# Substitutions in a nanobody designed against a HigA family antidote protein

The target was an addiction module antidote protein of the HigA family, from an Acidobacteriota bacterium.

Target sequence: MARLKPIHPGEILREEFMVPLHLNANKLALALHVPAPSIYEIVKEERGISAEMALRLGYVFGTTPDFWLNLQSEFDLRVVRNQKEAKVKNQVRPLEVHG

Starting nanobody (VHH) sequence: QVQLVESGGGSVQAGGSLRLSCAASGNTDSIKTMGWFRQAPGKEREGVAALYSYPNTTYYADSVKGRFTVSLDNAKNTVYLQMNSLKPEDTALYYCAAATRYPSGGLLSASQYDYWGQGTQVTVSA

Computed backbone of the complex, before any changes:
Amino acid sequence: MARLKPIHPGEILREEFMVPLHLNANKLALALHVPAPSIYEIVKEERGISAEMALRLGYVFGTTPDFWLNLQSEFDLRVVRNQKEAKVKNQVRPLEVHG
Amino acid sequence: QVQLVESGGGSVQAGGSLRLSCAASGNTDSIKTMGWFRQAPGKEREGVAALYSYPNTTYYADSVKGRFTVSLDNAKNTVYLQMNSLKPEDTALYYCAAATRYPSGGLLSASQYDYWGQGTQVTVSA
């Protein structure tokens, strides 16, 4: 069974928001009041989305901040599953509950 | 290309609960967002609750927070609205809506949604 490829939040930001809205990294950075390299690194999928960035993106695009945070957490969990899930399953057992 | 069918409306006394369903069919893989809207007689249509299909993230109007819960069953392509602690003010025709792109002007803005159901009536008596 093929593993699902993790979707970096930068892909969603670039392809689903910036491209359709004709925004480049410089214009978005100005609107967010952040340095342009921060946006460039996210769009290149080299940097994740922090809680502060999620808040700023939520306001500028009219999403919720949770949308961006959940994209990031889904990406992070998928990466960890792909790298370590078999090891974790072998090491960790459910706690036994005693009455 | 996307069809939406609501069900679950009805009459209930204040304090009661109802669960609305919205089954989506057609090109459902293209859906990015689903929402619930309502319109009372003589009022404008207003957004109630919405969710992104991926990631599964919800948003609510202030007037319904803590009382309503929106959820998605991906296997059935069905979104639900669980309405608890209903008030007479919740009386309205409830619509399901879907968008095939991510909204850029607000998740509860009706203009962001491309497909609409026919509505299901909810009546809450005092």

The site on the target comprised the helical residues Ile12, Glu16, Phe17, Leu21, Phe61, Asp66, Phe67, Asn70, Leu71 and Glu74, and the loop residues Ile7, Gly62, Thr63 and Thr64. The starting nanobody approached it with CDR2 and CDR3. Numbering is sequential along each chain and follows no antibody scheme.

All structures and binding changes described here were computed, and none was measured. Each mutant was compared with the parent sequence, meaning the best design up to that point.

## 1. Pro103Ile

Pro103, in the nanobody's CDR3, only grazed target Phe17, Phe61 and Thr63. With isoleucine there, the mutant was predicted to bind more tightly and became the parent sequence. Ile103 itself merely brushed Thr63, but nanobody Tyr52 now packed against Thr63, and nanobody Ser104 against Phe17 and Phe61. Removing proline's backbone constraint may have let neighbouring residues settle onto the target.

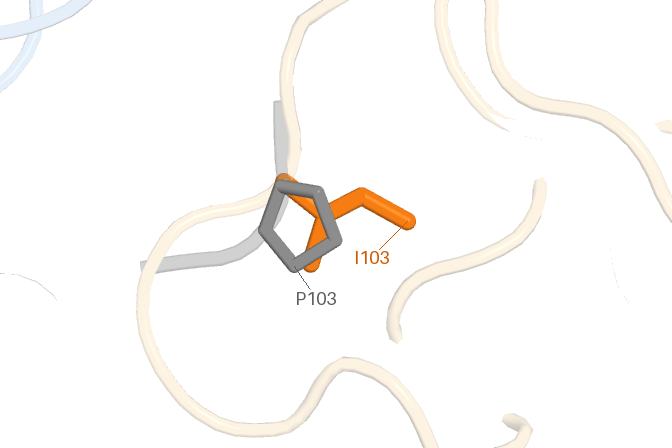
Close-up of Pro103Ile, with the old side chain gray and the new one orange; target residues, blue in these close-ups, are too distant to be drawn here. Only one of the repeated predictions is pictured each time, with dashes for its possible hydrogen bonds; the text counts only contacts that most of the models share.

## 2. Tyr52Ser

Tyr52 of CDR2 lay against target Thr63 and Phe67. The serine mutant was predicted to bind far more weakly and was discarded. It could not be placed on the target with confidence. Serine keeps a hydroxyl but probably lacks the reach and flat surface that let tyrosine fit against these residues.

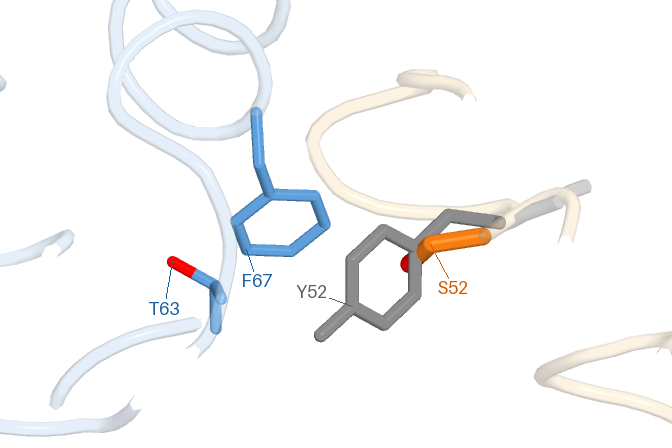
Tyr52Ser overlaid on the parent's pose, with target Thr63 and Phe67.

## 3. Ser104Gln

In CDR3, Ser104 rested on target Phe17 and Phe61. Glutamine left predicted binding essentially unchanged, so the parent sequence kept serine. Gln104 touched the same phenylalanines, and nanobody Gly105 gained a backbone-to-backbone hydrogen bond with target Gly62. The position apparently had room for a longer neutral side chain, although the added bond brought no net benefit.

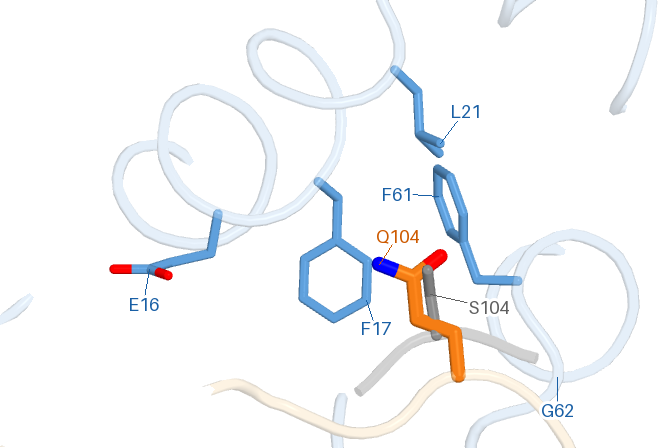
Ser104Gln beside target Glu16, Phe17, Leu21, Phe61 and Gly62.

## 4. Tyr102Gly

The CDR3 residue Tyr102 packed against target Ile12, Glu16, Phe17 and Phe67. Much weaker binding was predicted for the glycine mutant, which was not kept. No reliable binding geometry emerged. Deleting the side chain presumably left this largely hydrophobic patch uncovered and may also have loosened the loop.

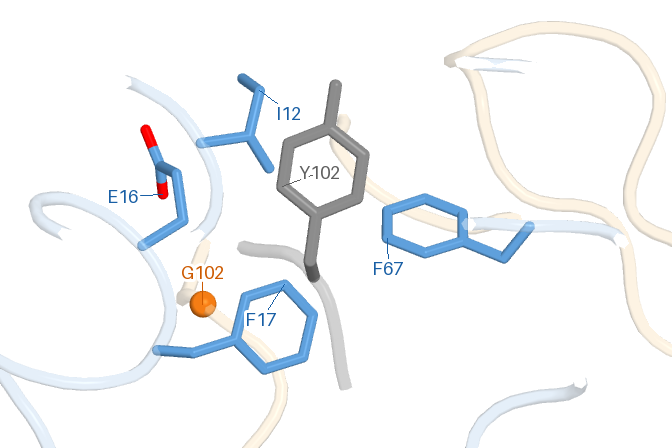
Tyr102Gly overlaid on the parent's pose, with target Ile12, Glu16, Phe17 and Phe67.

## 5. Tyr102Pro

Proline was next placed at the same position, replacing the ring that met target Ile12, Glu16, Phe17 and Phe67. This mutant too was predicted to bind far more weakly, and tyrosine stayed. Its placement on the target was uncertain. Since both flexible glycine and rigid proline fared badly, the missing aromatic side chain was a likelier cause than loop flexibility.

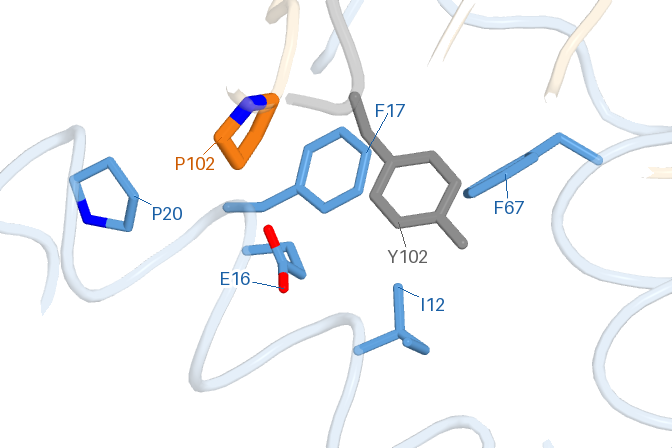
Tyr102Pro overlaid on the parent's pose, with target Ile12, Glu16, Phe17, Pro20 and Phe67.

## 6. Ile103Leu

Ile103 of CDR3 made only glancing contact with target Thr63. Its isomer leucine was predicted to give weaker binding and was not adopted. Leu103 brushed Thr63 in the same way, so the contacts did not explain the difference. Isoleucine branches closer to the backbone, which may have suited the shape of this loop.

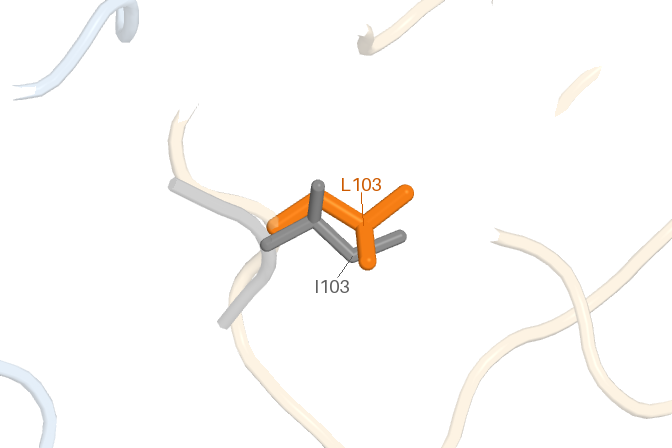
Close-up of Ile103Leu, with no target residue near enough to be drawn.

## 7. Tyr102Ile

This substitution put a branched aliphatic side chain where nanobody Tyr102 had met target Ile12, Glu16, Phe17 and Phe67. The mutant was predicted to bind much more weakly and was set aside. Again, no dependable pose was found. Hydrophobicity alone seemed insufficient: the patch probably called for the length and flat face of an aromatic ring, which glycine, proline and isoleucine all lack.

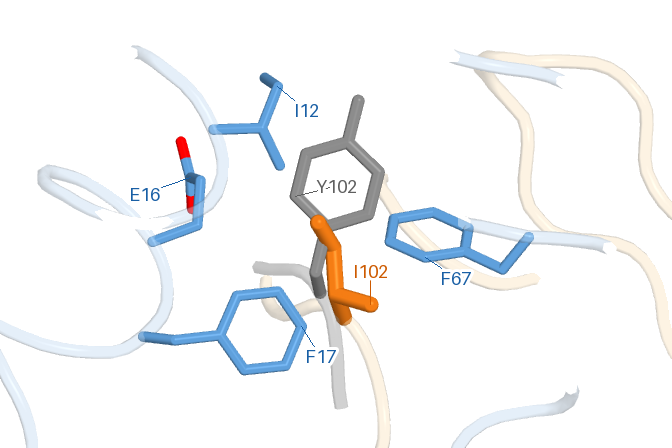
Tyr102Ile with target Ile12, Glu16, Phe17 and Phe67.

## 8. Tyr52Trp

Tryptophan offered a larger ring system in place of nanobody Tyr52, which contacted target Thr63 and Phe67. Far weaker binding was predicted, and the parent sequence was retained. The mutant had no well-defined position on the target. Together with the serine result, this suggested a closely fitted space, underfilled by a small side chain and crowded by an indole.

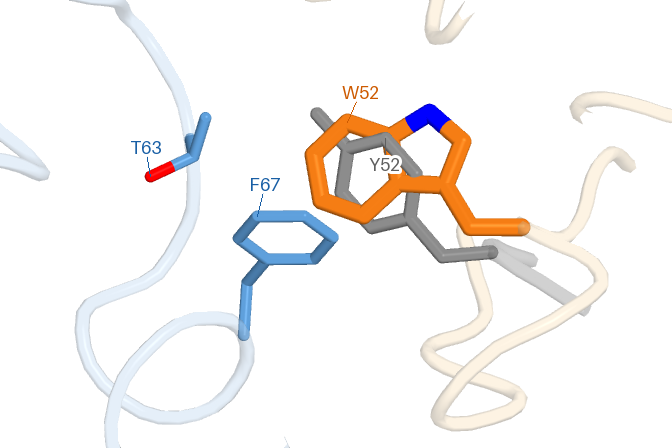
Tyr52Trp with target Thr63 and Phe67.

## 9. Leu107Gln

Leu107, further along CDR3, packed against target Thr63. The glutamine mutant was predicted to bind more weakly and was not carried forward. Gln107 formed a hydrogen bond to the backbone of target Gly62, nanobody Ser104 formed one to the backbone of Phe61, and nanobody Tyr59 reached Thr63. However, Ser104 no longer packed on Phe61, and nanobody Thr57 lost its packing with Asp66. The new hydrogen bonds, which must compete with water, apparently did not repay the lost packing.

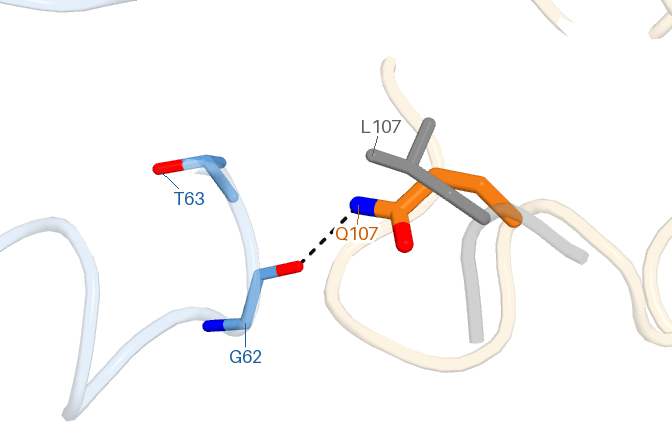
Leu107Gln with target Gly62 and Thr63.

## 10. Pro55Thr

Pro55 of CDR2 sat against target Phe67, Asn70 and Leu71. With threonine in its place, the nanobody was predicted to bind far more weakly, so proline remained. The modelled arrangement of the complex became unreliable. Proline probably both held the CDR2 turn in shape and presented a compact nonpolar ring to the target helix.

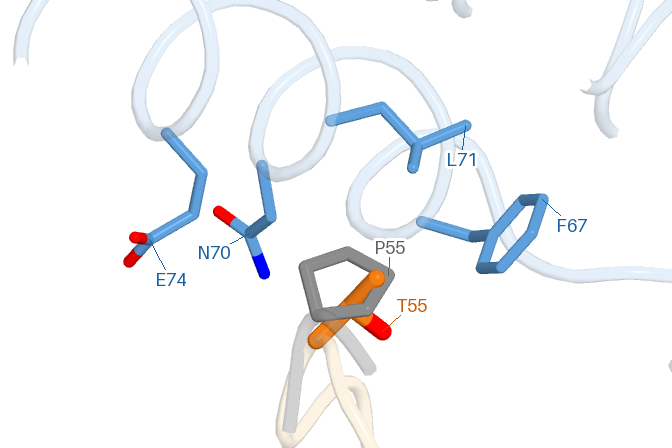
Pro55Thr overlaid on the parent's pose, with target Phe67, Asn70, Leu71 and Glu74.

## 11. Thr58Val

Thr58, in CDR2, had only marginal contact with target Thr64. Valine, which exchanges the hydroxyl for a methyl group, was predicted to give tighter binding, and Pro103Ile/Thr58Val became the parent sequence. Val58 made no persistent contact with the target, so the interface offered no direct explanation. Valine favors extended backbones and may have steadied the segment carrying nanobody Thr57 and Tyr59.

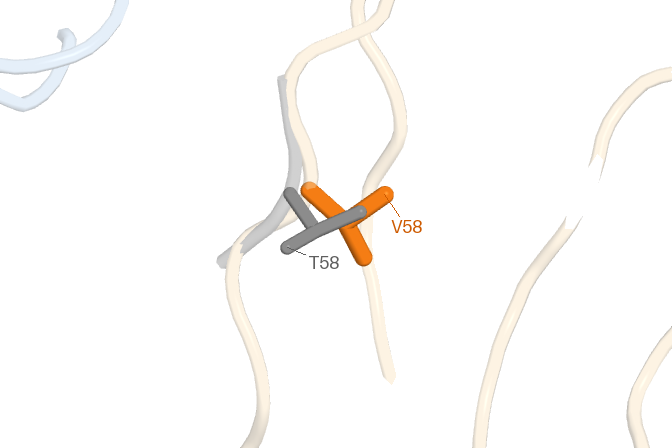
Close-up of Thr58Val, with no target residue near enough to be drawn.

## 12. Tyr59Gln

The adjacent nanobody residue, Tyr59, lay on target Thr64. The glutamine mutant was predicted to bind much more weakly and was dropped. Gln59 still touched Thr64, but nanobody Leu107 lost its packing against Thr63. Some feature specific to tyrosine may have helped seat both loops here, since simply reaching Thr64 was not enough.

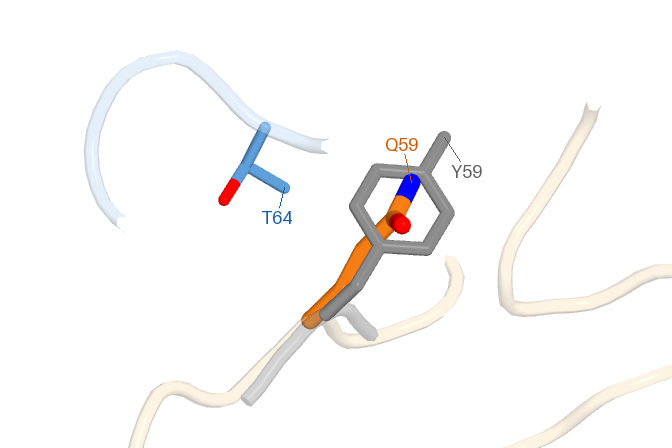
Tyr59Gln with target Thr64.

## 13. Ile103Leu

Leucine was tried again at nanobody position 103, now alongside Val58, where isoleucine still just grazed target Thr63. This time binding was predicted to be far weaker, and Ile103 was kept. Leu103 lightly touched Phe17 as well as Thr63, which did not account for so large a loss. The preference for isoleucine held in both backgrounds, consistent with an effect on loop shape.

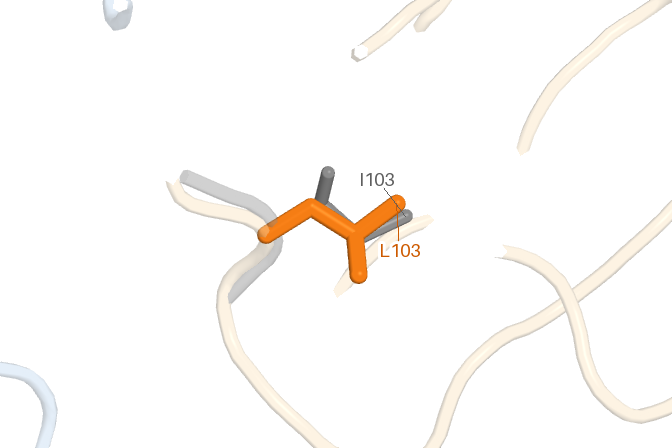
Ile103Leu in the Val58 background, with no target residue near enough to be drawn.

## 14. Ser104Asp

Aspartate introduced a negative charge at nanobody Ser104, which packed on target Phe17 and Phe61. The mutant was predicted to bind far more weakly and was not retained. It could not be positioned convincingly on the target. Because the larger but neutral glutamine had been tolerated, charge was the likelier problem: a carboxylate is costly to strip of water beside hydrophobic rings and backbone carbonyls.

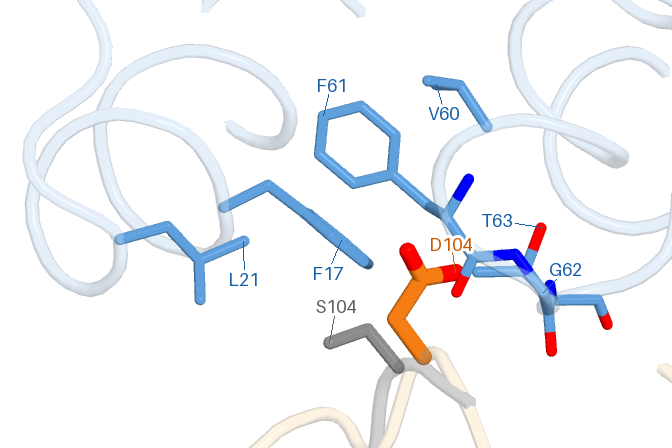
Ser104Asp overlaid on the parent's pose, with target Phe17, Leu21, Val60, Phe61, Gly62 and Thr63.

## 15. Asn56Gly

Asn56 of CDR2 only skimmed target Asn70. Tighter binding was predicted for the glycine mutant, making Pro103Ile/Thr58Val/Asn56Gly the parent sequence. Gly56 had no lasting contact with the target, so the gain was probably indirect. Glycine accepts backbone angles that strain most residues and may have eased the turn between nanobody Pro55 and Thr57.

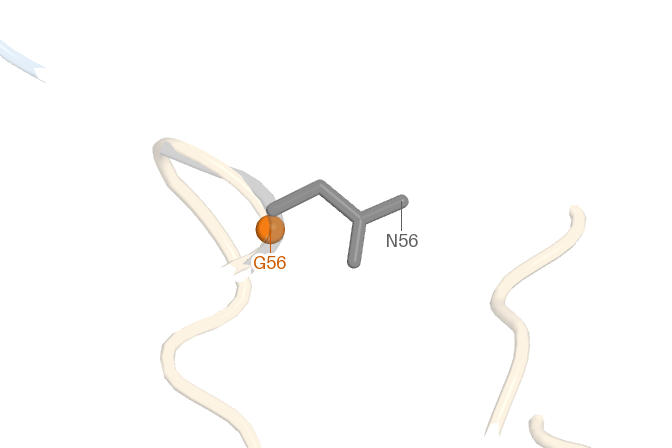
Close-up of Asn56Gly, with no target residue near enough to be drawn.

## 16. Tyr59Phe

This substitution removed only the hydroxyl from nanobody Tyr59, which rested on target Thr64. The mutant was predicted to bind far more weakly, and the parent sequence stood. Phe59 still packed on Thr64, leaving the loss unexplained by the contacts. Taken with the glutamine result, this suggested that the ring and its hydroxyl were needed together, although no hydrogen bond from Tyr59 to the target was identified.

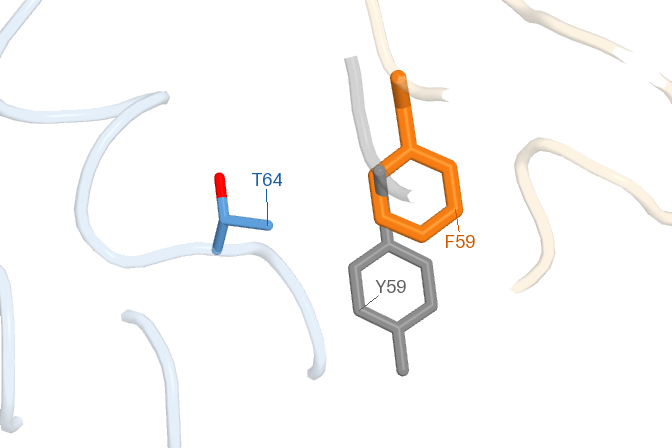
Tyr59Phe with target Thr64.

## Final design

The best design was Pro103Ile/Thr58Val/Asn56Gly. It was predicted to bind much more tightly than the starting nanobody, and its interface was modelled with confidence.

Final nanobody sequence: QVQLVESGGGSVQAGGSLRLSCAASGNTDSIKTMGWFRQAPGKEREGVAALYSYPGTVYYADSVKGRFTVSLDNAKNTVYLQMNSLKPEDTALYYCAAATRYISGGLLSASQYDYWGQGTQVTVSA

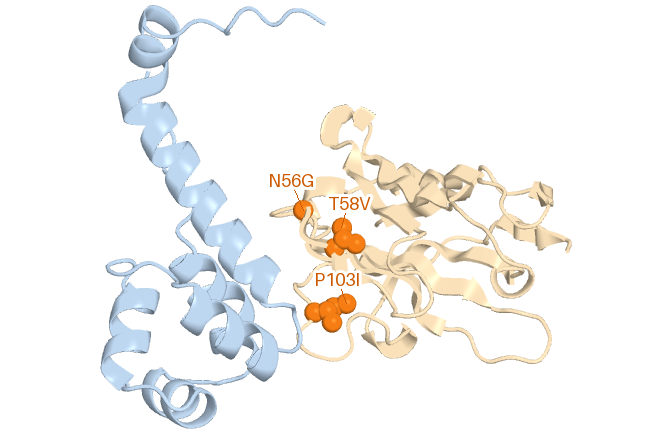
The final complex, with the target pale blue, the nanobody pale orange and the side chains that differ from the start as orange spheres.

## What the predictions favor at this site

The modelled interface centred on target Phe67, which met nanobody Tyr52, Pro55, Thr57 and Tyr102. The predictions favored tyrosine at 102 against target Glu16, Phe17 and Phe67, at 52 against Thr63 and Phe67, and at 59 against Thr64. They also favored proline at 55 against Phe67, Asn70 and Leu71, nonpolar leucine at 107 against Thr63, and a neutral residue at 104 beside Phe17.

Other contacts came from nanobody residues that were never varied. Tyr54 covered target Ile7, Leu71 and Glu74, Thr57 packed on Asp66 and hydrogen-bonded to Asn70, and Gly105 made a backbone-to-backbone hydrogen bond with Phe61.

The predicted gains all arose at positions with little direct contact, probably through loop conformation, and favored glycine at 56, valine at 58 and isoleucine at 103. The predictions argued against replacing Pro55 or the tested tyrosines, even with another aromatic residue at 52 or 59, and against leucine at 103, a negative charge at 104, or trading packing for hydrogen bonds at 107.